# Substitutions in a minibinder against a Chitinophaga WD40 repeat protein

The target was a WD40 repeat domain-containing protein from Chitinophaga.

Target sequence: MILSLHSSIEFPEIPSASGIEYHNGLFYIAGDDACCIYCLDDDFALVSVTPIPGPDQYRIPKKEKKDWESLAIVGTEGNKALLLLGSGSRSPQRDYAAIWDFGQESPLIEDLGPFYRQLRNEGLTELNIEAATAFGTGILLGNRGHKEHPYNTLIHSSVTDIWKSPASIHYSQLILPEETTGFTGISGLAWWPERDWLFFTASSEDTANVYDDGAIGESRVGLIRNASAALLKDMVWPDEWIPLESISPVFFKKKIESICLRETGNTPELILVADNDDGSSHLFRLLMKI

Starting binder: SEEEDRIDALARAARTVFLALYRRLAVLRDRVESEAGKAVYRALSELADVLERAFQAELIRLFREAHRRRERRRRRRRRRRRR

A model of the two together, with the target as the first chain:
């Protein structure tokens, strides 16, 4: 797989993008304001902003805010919905989902408390869900570790409606190549069902007094081939592991927060988003050559 | 590789053991009423977390080494084919 940068686009209007999805020629982005879903058209122009139900986020202390850290498109043909997931990093305020059936005026809020409690009771005691994608008939989640617990766990639920009933869950440890700069954690997932390829993004933690060891950037793109079979295993290594700075210097010290697949003719484009230092959002469009 | 498959089987076995342990700890949590009983639960839960993390770290180390051995074998096969 060879990746090349097509373009990059800044969005001052979108605060610190945390998640992106693509459906029917539209992009849906969640930002760190936790209030809204930002929609771009297929030419990357902002065309709507949809409120998520809840109290005014400006008035809520940061520790009490919801955080929509991952997005997925779920449902059946002709009945698709956008799913936004809280990280579970603070219970209960981050144990919610927002679900937007595309035929409805606004999203609905659902309680992930029972599902996230199951995950915590099964050993994910410091839950931090930062990635999601439709996978098989269900959903795949990415739990991001940290410096003190440097593990990335893929969580496969057999069903997409994880707030309704107990799910059949399988856990896989995503084993990343060792890096000299510290912990690198999963930030995004995107499944390409036609080839059964799973793309993921990963980013390094910041360190206070860091001068980089040369050309190594903060973020990577990974690929798992035969993903449906690979994720039956408990330990998974990526087939491809590409430093984004090796594709373009624009990725130098860029922290990629999410990925989605833009439908095109033969091969999808990889669409990445990052949080800018100034609190705006940056979108990157990658062409893939197989 | 066969080595990676063996390490994966160890990871699955360890997960089975730790899931059973966590389920029993949840029962204990729900049944303890005294402060002493709650303190015992917290200590056992912390020990389980430490043990699982130690197993995860060792399994990941072994899996990475197995992957490095597979990569070395692939490089040797490519060199022999180019001769």
């Amino acid at each position: 797989m060879i990746l090349s940068l097509h373009s990059s686009i800044e969005f001052p209007e979108i605060p610190s993008a945390s998640g992106i999805e693509y459906h029917n020629g539209l992009f849906y982005i969640a930002g760190d304001d936790a209030c809204c879903i930002y929609c771009l058209d297929d030419d990357f122009a902002l065309v709507s902003v949809t409120p998520i139900p809840g109290p005014d986020q400006y008035r809520i202390p940061k520790k009490e805010k919801k955080d929509w850290e991952s997005l997925a498109i779920v449902g059946t043909e002709g009945n698709k919905a956008l799913l936004l997931l809280g990280s579970g990093s603070r219970s209960p305020q981050r144990d919610y989902a927002a679900i937007w059936d595309f035929g409805q005026e606004s999203p609905l809020i659902e309680d992930l408390g029972p599902f996230y409690r199951q995950l915590r009771n099964e050993g994910l005691t410091e839950l931090n869900i930062e990635a999601a994608t439709a996978f098989g008939t269900g959903i795949l989640l990415g739990n991001r570790g940290h410096k003190e617990h440097p593990y990335n766990t893929l969580i496969h639920s057999s069903v997409t409606d994880i707030w309704k009933s107990p799910a059949s869950i399988h856990y896989s440890q995503l084993i990343l190549p060792e890096e000299t700069t510290g912990f690198t954690g999963i930030s995004g997932l995107a499944w390409w069902p036609e080839r059964d390829w799973l793309f993921f993004t990963a980013s390094s933690e910041d360190t206070a007094n860091v001068y980089d060891d040369g050309a190594i950037g903060e973020s990577r793109v990974g690929l798992i081939r035969n993903a449906s079979a690979a994720l039956l295993k408990d330990m998974v290594w990526p087939d491809e592991w590409i430093p984004l700075e090796s594709i373009s210097p624009v990725f130098f010290k860029k922290k990629i927060e999410s990925i989605c697949l833009r439908e095109t003719g033969n091969t999808p484009e990889l669409i990445l988003v990052a949080d800018n230092d100034d609190g705006s959002s940056h979108l990157f469009r990658l062409l893939m050559k197989i | 590789s066969e080595e990676e498959d063996r390490i994966d089987a160890l990871a699955r076995a360890a997960r089975t053991v730790f899931l059973a342990l966590y389920r029993r700890l949840a029962v204990l949590r729900d049944r303890v009423e005294s402060e002493a009983g709650k303190a015992v639960y917290r200590a056992l839960s912390e020990l389980a977390d430490v043990l699982e993390r130690a197993f995860q770290a060792e399994l990941i180390r072994l899996f990475r080494e197995a992957h490095r051995r597979r990569e070395r074998r692939r490089r040797r096969r490519r060199r022999r084919r180019r001769r």

All structures and outcomes here came from computation, and none was measured in an assay.

## 1. R12W + R53Q + F63Y

R12W + R53Q + F63Y reduced predicted binding relative to the starting design. On binder helix 2, Arg53 had hydrogen-bonded to the target's His149. The shorter Gln53 still touched that histidine, but the bond now came from binder Asp49. Trp12 stayed against target Asp234, and Tyr63 kept the phenylalanine's contacts with target Ile175, Met235 and Trp237. No single substitution could be blamed, and none was kept.

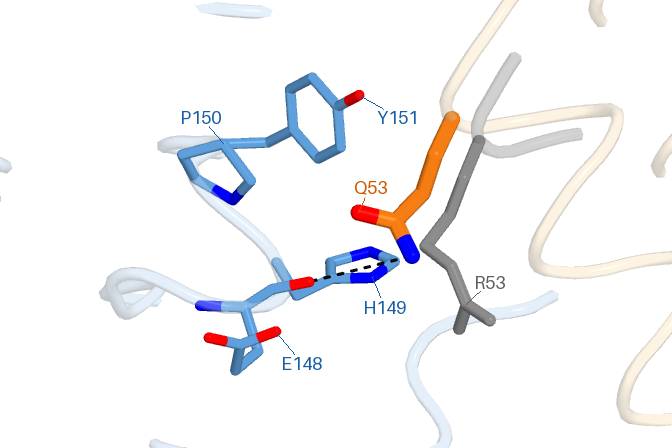
R53Q beside target Glu148, His149, Pro150 and Tyr151, with the old side chain gray, the new one orange and the target's residues blue. Each close-up shows one of several predicted models, with close polar atoms joined by dashes; the description keeps to bonds found in a majority of the models.

## 2. D5V + Y22M + R68K

With D5V + Y22M + R68K, computed binding went down sharply. Valine could not replace the salt bridge from binder Asp5 to target Lys233. Further along helix 1, the Tyr22 ring had rested on target Glu122 and Gly123, whereas methionine only grazed nearby Asn121. Binder position 68 had no lasting contact with either side chain. Either loss on helix 1 may have mattered, and the starting design remained the best so far.

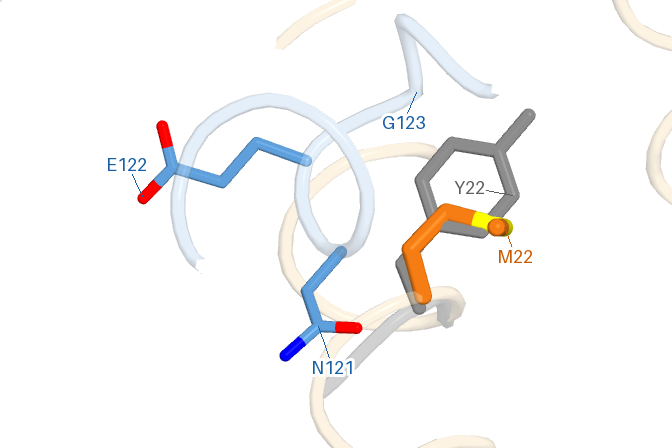
Y22M with target Asn121, Glu122 and Gly123.

## 3. Y22H

Y22H left predicted binding essentially unchanged and was not carried forward. Histidine lay against target Glu122 and Gly123 as tyrosine had. Glycine leaves the backbone accessible to a flat side chain, and a smaller ring apparently served about as well.

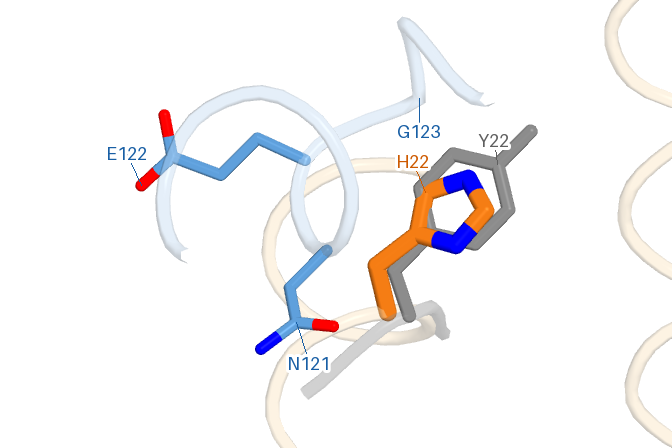
Y22H beside the target's Asn121, Glu122 and Gly123.

## 4. A11N

A11N was computed to be strongly unfavorable and was dropped. Like alanine, asparagine touched target Met235, but binder Leu59 lost its contact with that methionine, and binder Arg15 no longer lay against target Tyr171. A larger, polar side chain probably fitted this hydrophobic spot poorly and disturbed the surrounding packing.

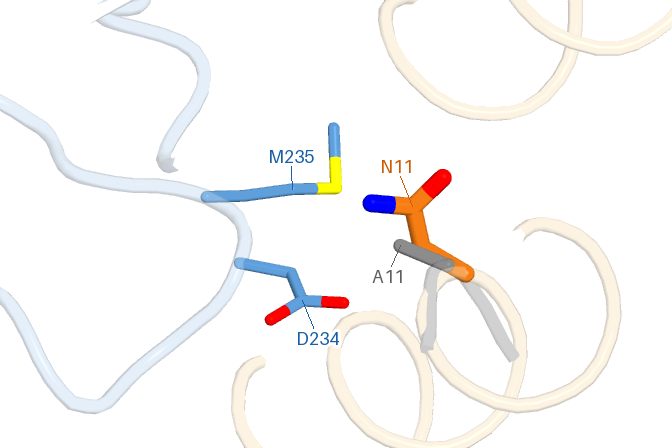
A11N with target Asp234 and Met235.

## 5. R15V

The R15V mutant was predicted to bind far more weakly and was set aside. From helix 1, Arg15 had lain against target Tyr171 and formed a salt bridge with target Asp234. The mutant could not be placed reliably on the target, so its contacts were unknown. Valine has neither the reach nor the charge of arginine, a plausible reason for the loss.

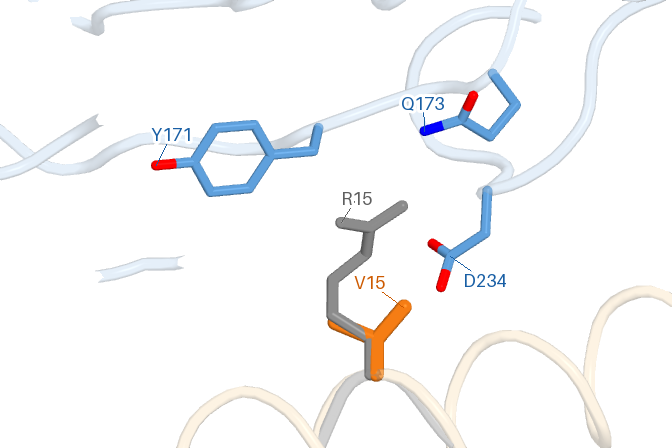
R15V with target Tyr171, Gln173 and Asp234.

## 6. I7Q + F63I + R64F

I7Q + F63I + R64F greatly reduced predicted binding and was rejected. Binder Ile7 had only brushed target Met235, while Phe63 had covered the target's hydrophobic patch of Ile175, Met235 and Trp237. Binder Arg64 had lain along that patch, bonding to the backbone of target Leu176 and pairing with target Glu178. The mutant's position on the target was uncertain, and the effects of the three substitutions could not be separated.

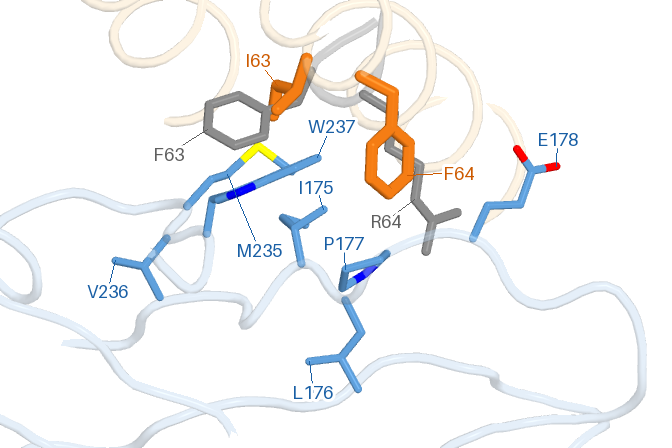
R64F and F63I with target Ile175 to Glu178 and Met235 to Trp237.

## 7. L19F

L19F made no appreciable difference to computed binding. Both leucine and phenylalanine leaned on target Glu122 from helix 1, so the ring was accommodated without finding another partner. Leucine was retained.

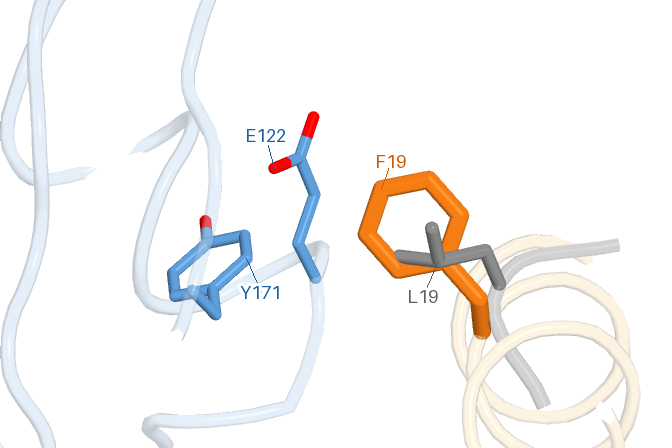
L19F near target Glu122 and Tyr171.

## 8. I7D + R29H + R64K

I7D + R29H + R64K was expected to hurt binding severely. No dependable bound arrangement emerged, so any explanation was tentative. Asp7 put a charge where isoleucine had skimmed target Met235, and His29 may have been too short to keep the arginine's hydrogen bond to target Asn121. Lys64 preserved the positive charge but offered fewer hydrogen-bond donors. The starting design was still the best so far.

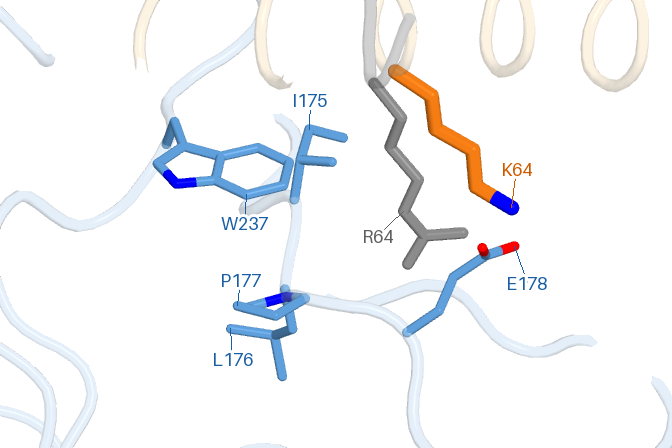
R64K, overlaid on the earlier design's pose, with target Ile175 to Glu178 and Trp237.

## 9. E4L

E4L improved predicted binding, and this mutant became the best design so far. Near the start of binder helix 1, neither glutamate nor leucine made a persistent target contact. Elsewhere, binder Arg53 lost its hydrogen bond to target His149. The contacts did not explain the gain.

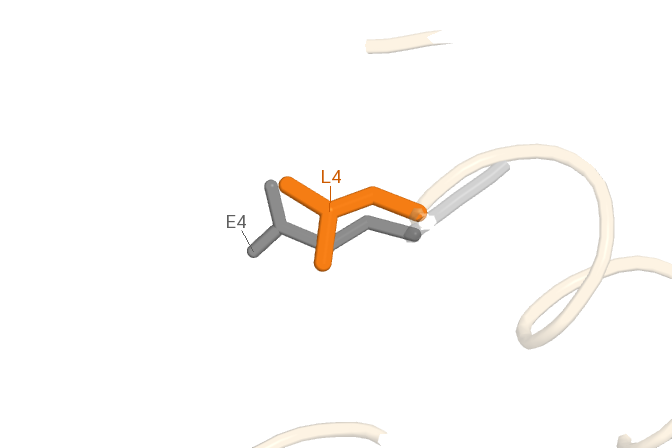
E4L, with no target residue near enough to be drawn.

## 10. D49T

Adding D49T to the E4L design left computed binding about level. On helix 2, Asp49 had made only glancing contact with target His149, and threonine made none that lasted. Binder Arg53 regained its hydrogen bond to that histidine without evident benefit, suggesting that the bond counted for little. The substitution was not kept.

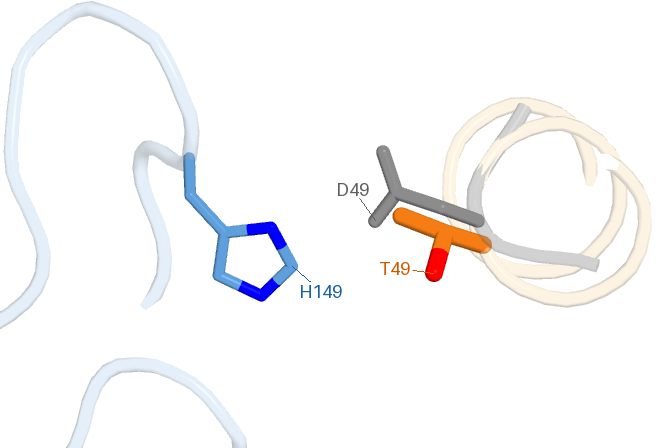
D49T near target His149.

## 11. A11P

Computed binding fell steeply with A11P, which was discarded. Proline kept alanine's contact with target Met235 and also touched the adjacent Asp234. Further along the helix, however, binder Tyr22 left target Glu122 and Gly123, and binder Arg23 lost its salt bridge to that glutamate. Proline lacks the backbone hydrogen needed for helical bonding and may have distorted helix 1. New contacts from helix 2 to target Val236 and Pro177 evidently did not compensate.

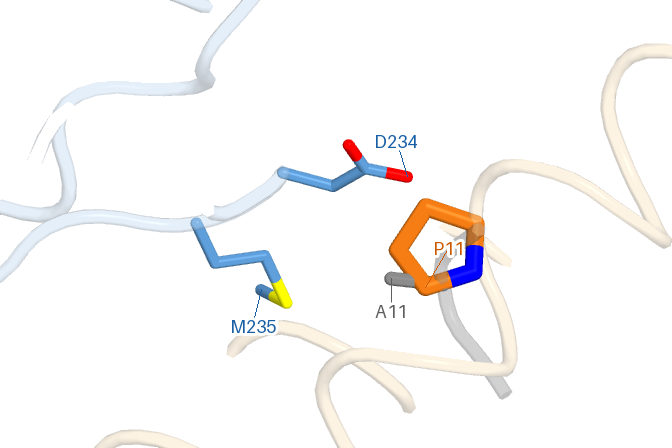
A11P beside target Asp234 and Met235.

## 12. D8Y

D8Y was computed to be roughly neutral and was not adopted. Binder Asp8 had hydrogen-bonded to the backbone of target Asp234 and Met235, despite sitting near the former's negative charge. Tyrosine gave up those bonds and kept only the contact with target Lys233. Relief of charge repulsion may have offset the loss.

Other contacts shifted too. Binder Arg12 and Arg15 gained hydrogen bonds to target Asp234 and Glu122, respectively, while binder Asp5 lost its salt bridge to target Lys233.

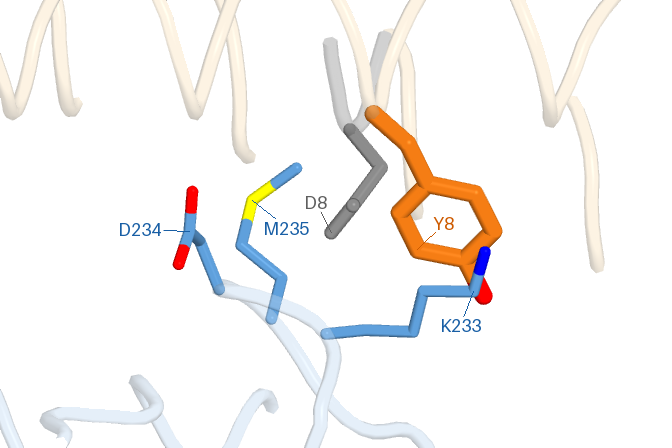
D8Y with target Lys233, Asp234 and Met235.

## 13. F63W

The F63W mutant was predicted to bind more weakly than the E4L design, so phenylalanine stayed. Tryptophan met the same target residues, Ile175, Met235 and Trp237, and no lost contact accounted for the decline. The patch may simply have matched the shape of a plain phenyl ring better.

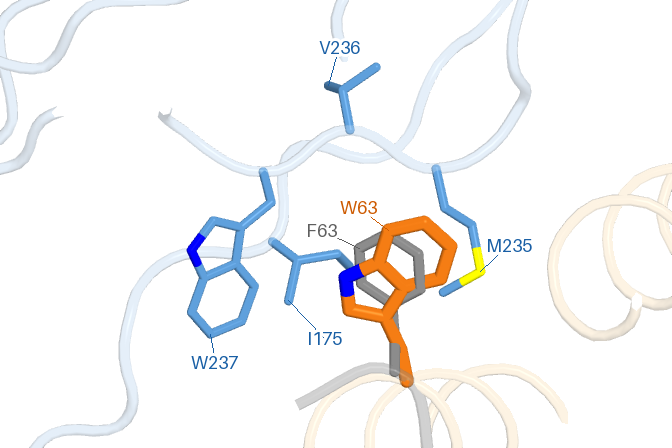
F63W with target Ile175, Met235, Val236 and Trp237.

## 14. L19M + S45R + A57D

With L19M + S45R + A57D, computed binding went up, and all three joined E4L in the best design so far. The flexible Met19 kept leucine's contact with target Glu122 and also reached target Tyr171. On helix 2, Arg45 lightly touched target Arg120, Gly123 and Thr125, where serine had made no stable contact. Asp57 turned alanine's marginal contact with target Tyr151 into a hydrogen bond, although binder Arg53 lost its backbone bond to that tyrosine. Any of the three could have contributed, as none was tried alone.

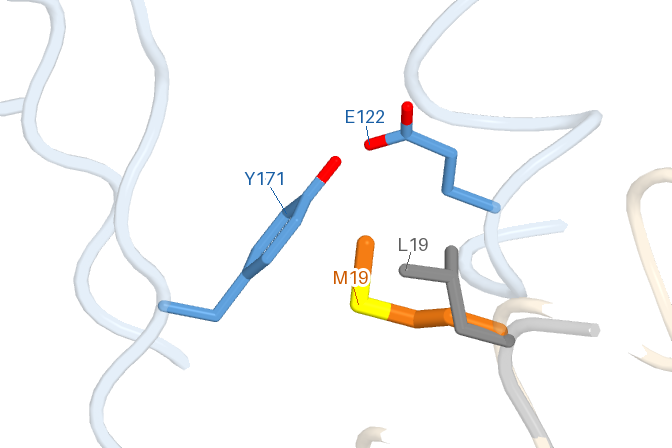
L19M with target Glu122 and Tyr171.

## 15. R29S + I60Y + R64T

Predicted binding was about the same after R29S + I60Y + R64T, and the mutant was not kept. Ser29 lost the hydrogen bond to target Asn121. Binder Ile60 had touched target Tyr151, Gln173 and Ile175, but tyrosine met only the last. Thr64 still reached target Trp237 while giving up target Ile175 and the Leu176 backbone. Meanwhile, binder Arg45 gained a hydrogen bond to the backbone of target Arg120. The lost contacts were apparently either dispensable or compensated.

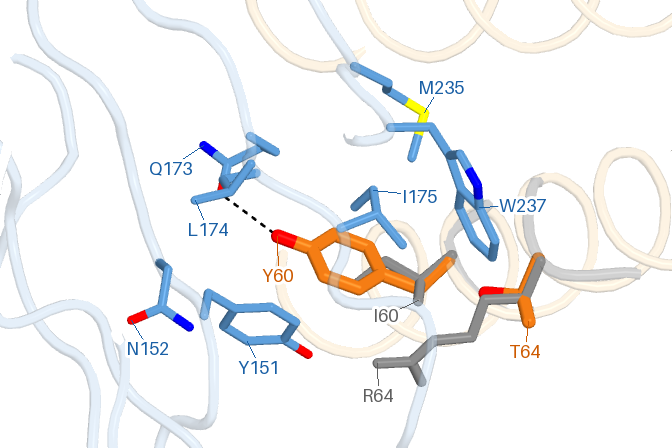
I60Y and R64T with target residues including Tyr151, Gln173, Ile175 and Trp237.

## The best design and what the target favors

The best design overall carried E4L + L19M + S45R + A57D. It was predicted to bind far more tightly than the starting design, with a confidently modelled interface.

Final binder: SEELDRIDALARAARTVFMALYRRLAVLRDRVESEAGKAVYRALRELADVLERAFQDELIRLFREAHRRRERRRRRRRRRRRR

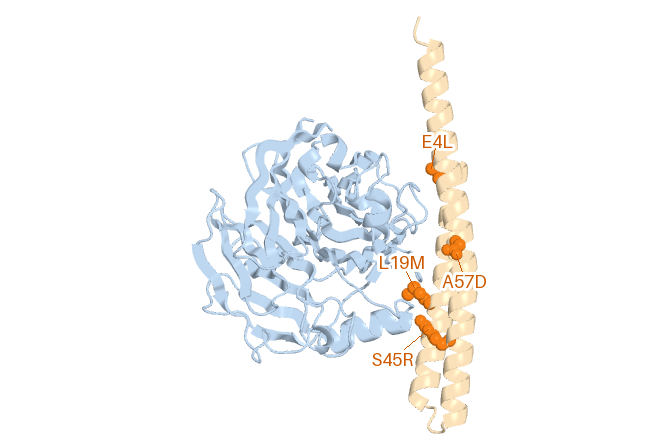
The whole final complex, with the target pale blue, the binder pale orange and side chains that differ from the start as orange spheres.

The predictions most clearly favored a small alanine at binder position 11 against target Met235, a long, positive arginine at 15 reaching target Tyr171 and Asp234, and phenylalanine at 63 on target Ile175, Met235 and Trp237. A flat ring at 22, either tyrosine or histidine, appeared to suit target Glu122 and Gly123. The binder's flexible Met19, long Arg45 and hydrogen-bonding Asp57 were favored as a group, and Leu4 for reasons the contacts did not reveal.

There was more latitude at binder positions 8 and 49, and at 29, 60 and 64 when changed together, so not every modelled hydrogen bond needed preserving. The predictions argued against asparagine or proline at 11, valine at 15 and tryptophan at 63. Polar residues at 7, methionine at 22 and tyrosine or isoleucine at 63 also called for caution, though they were seen only in combinations.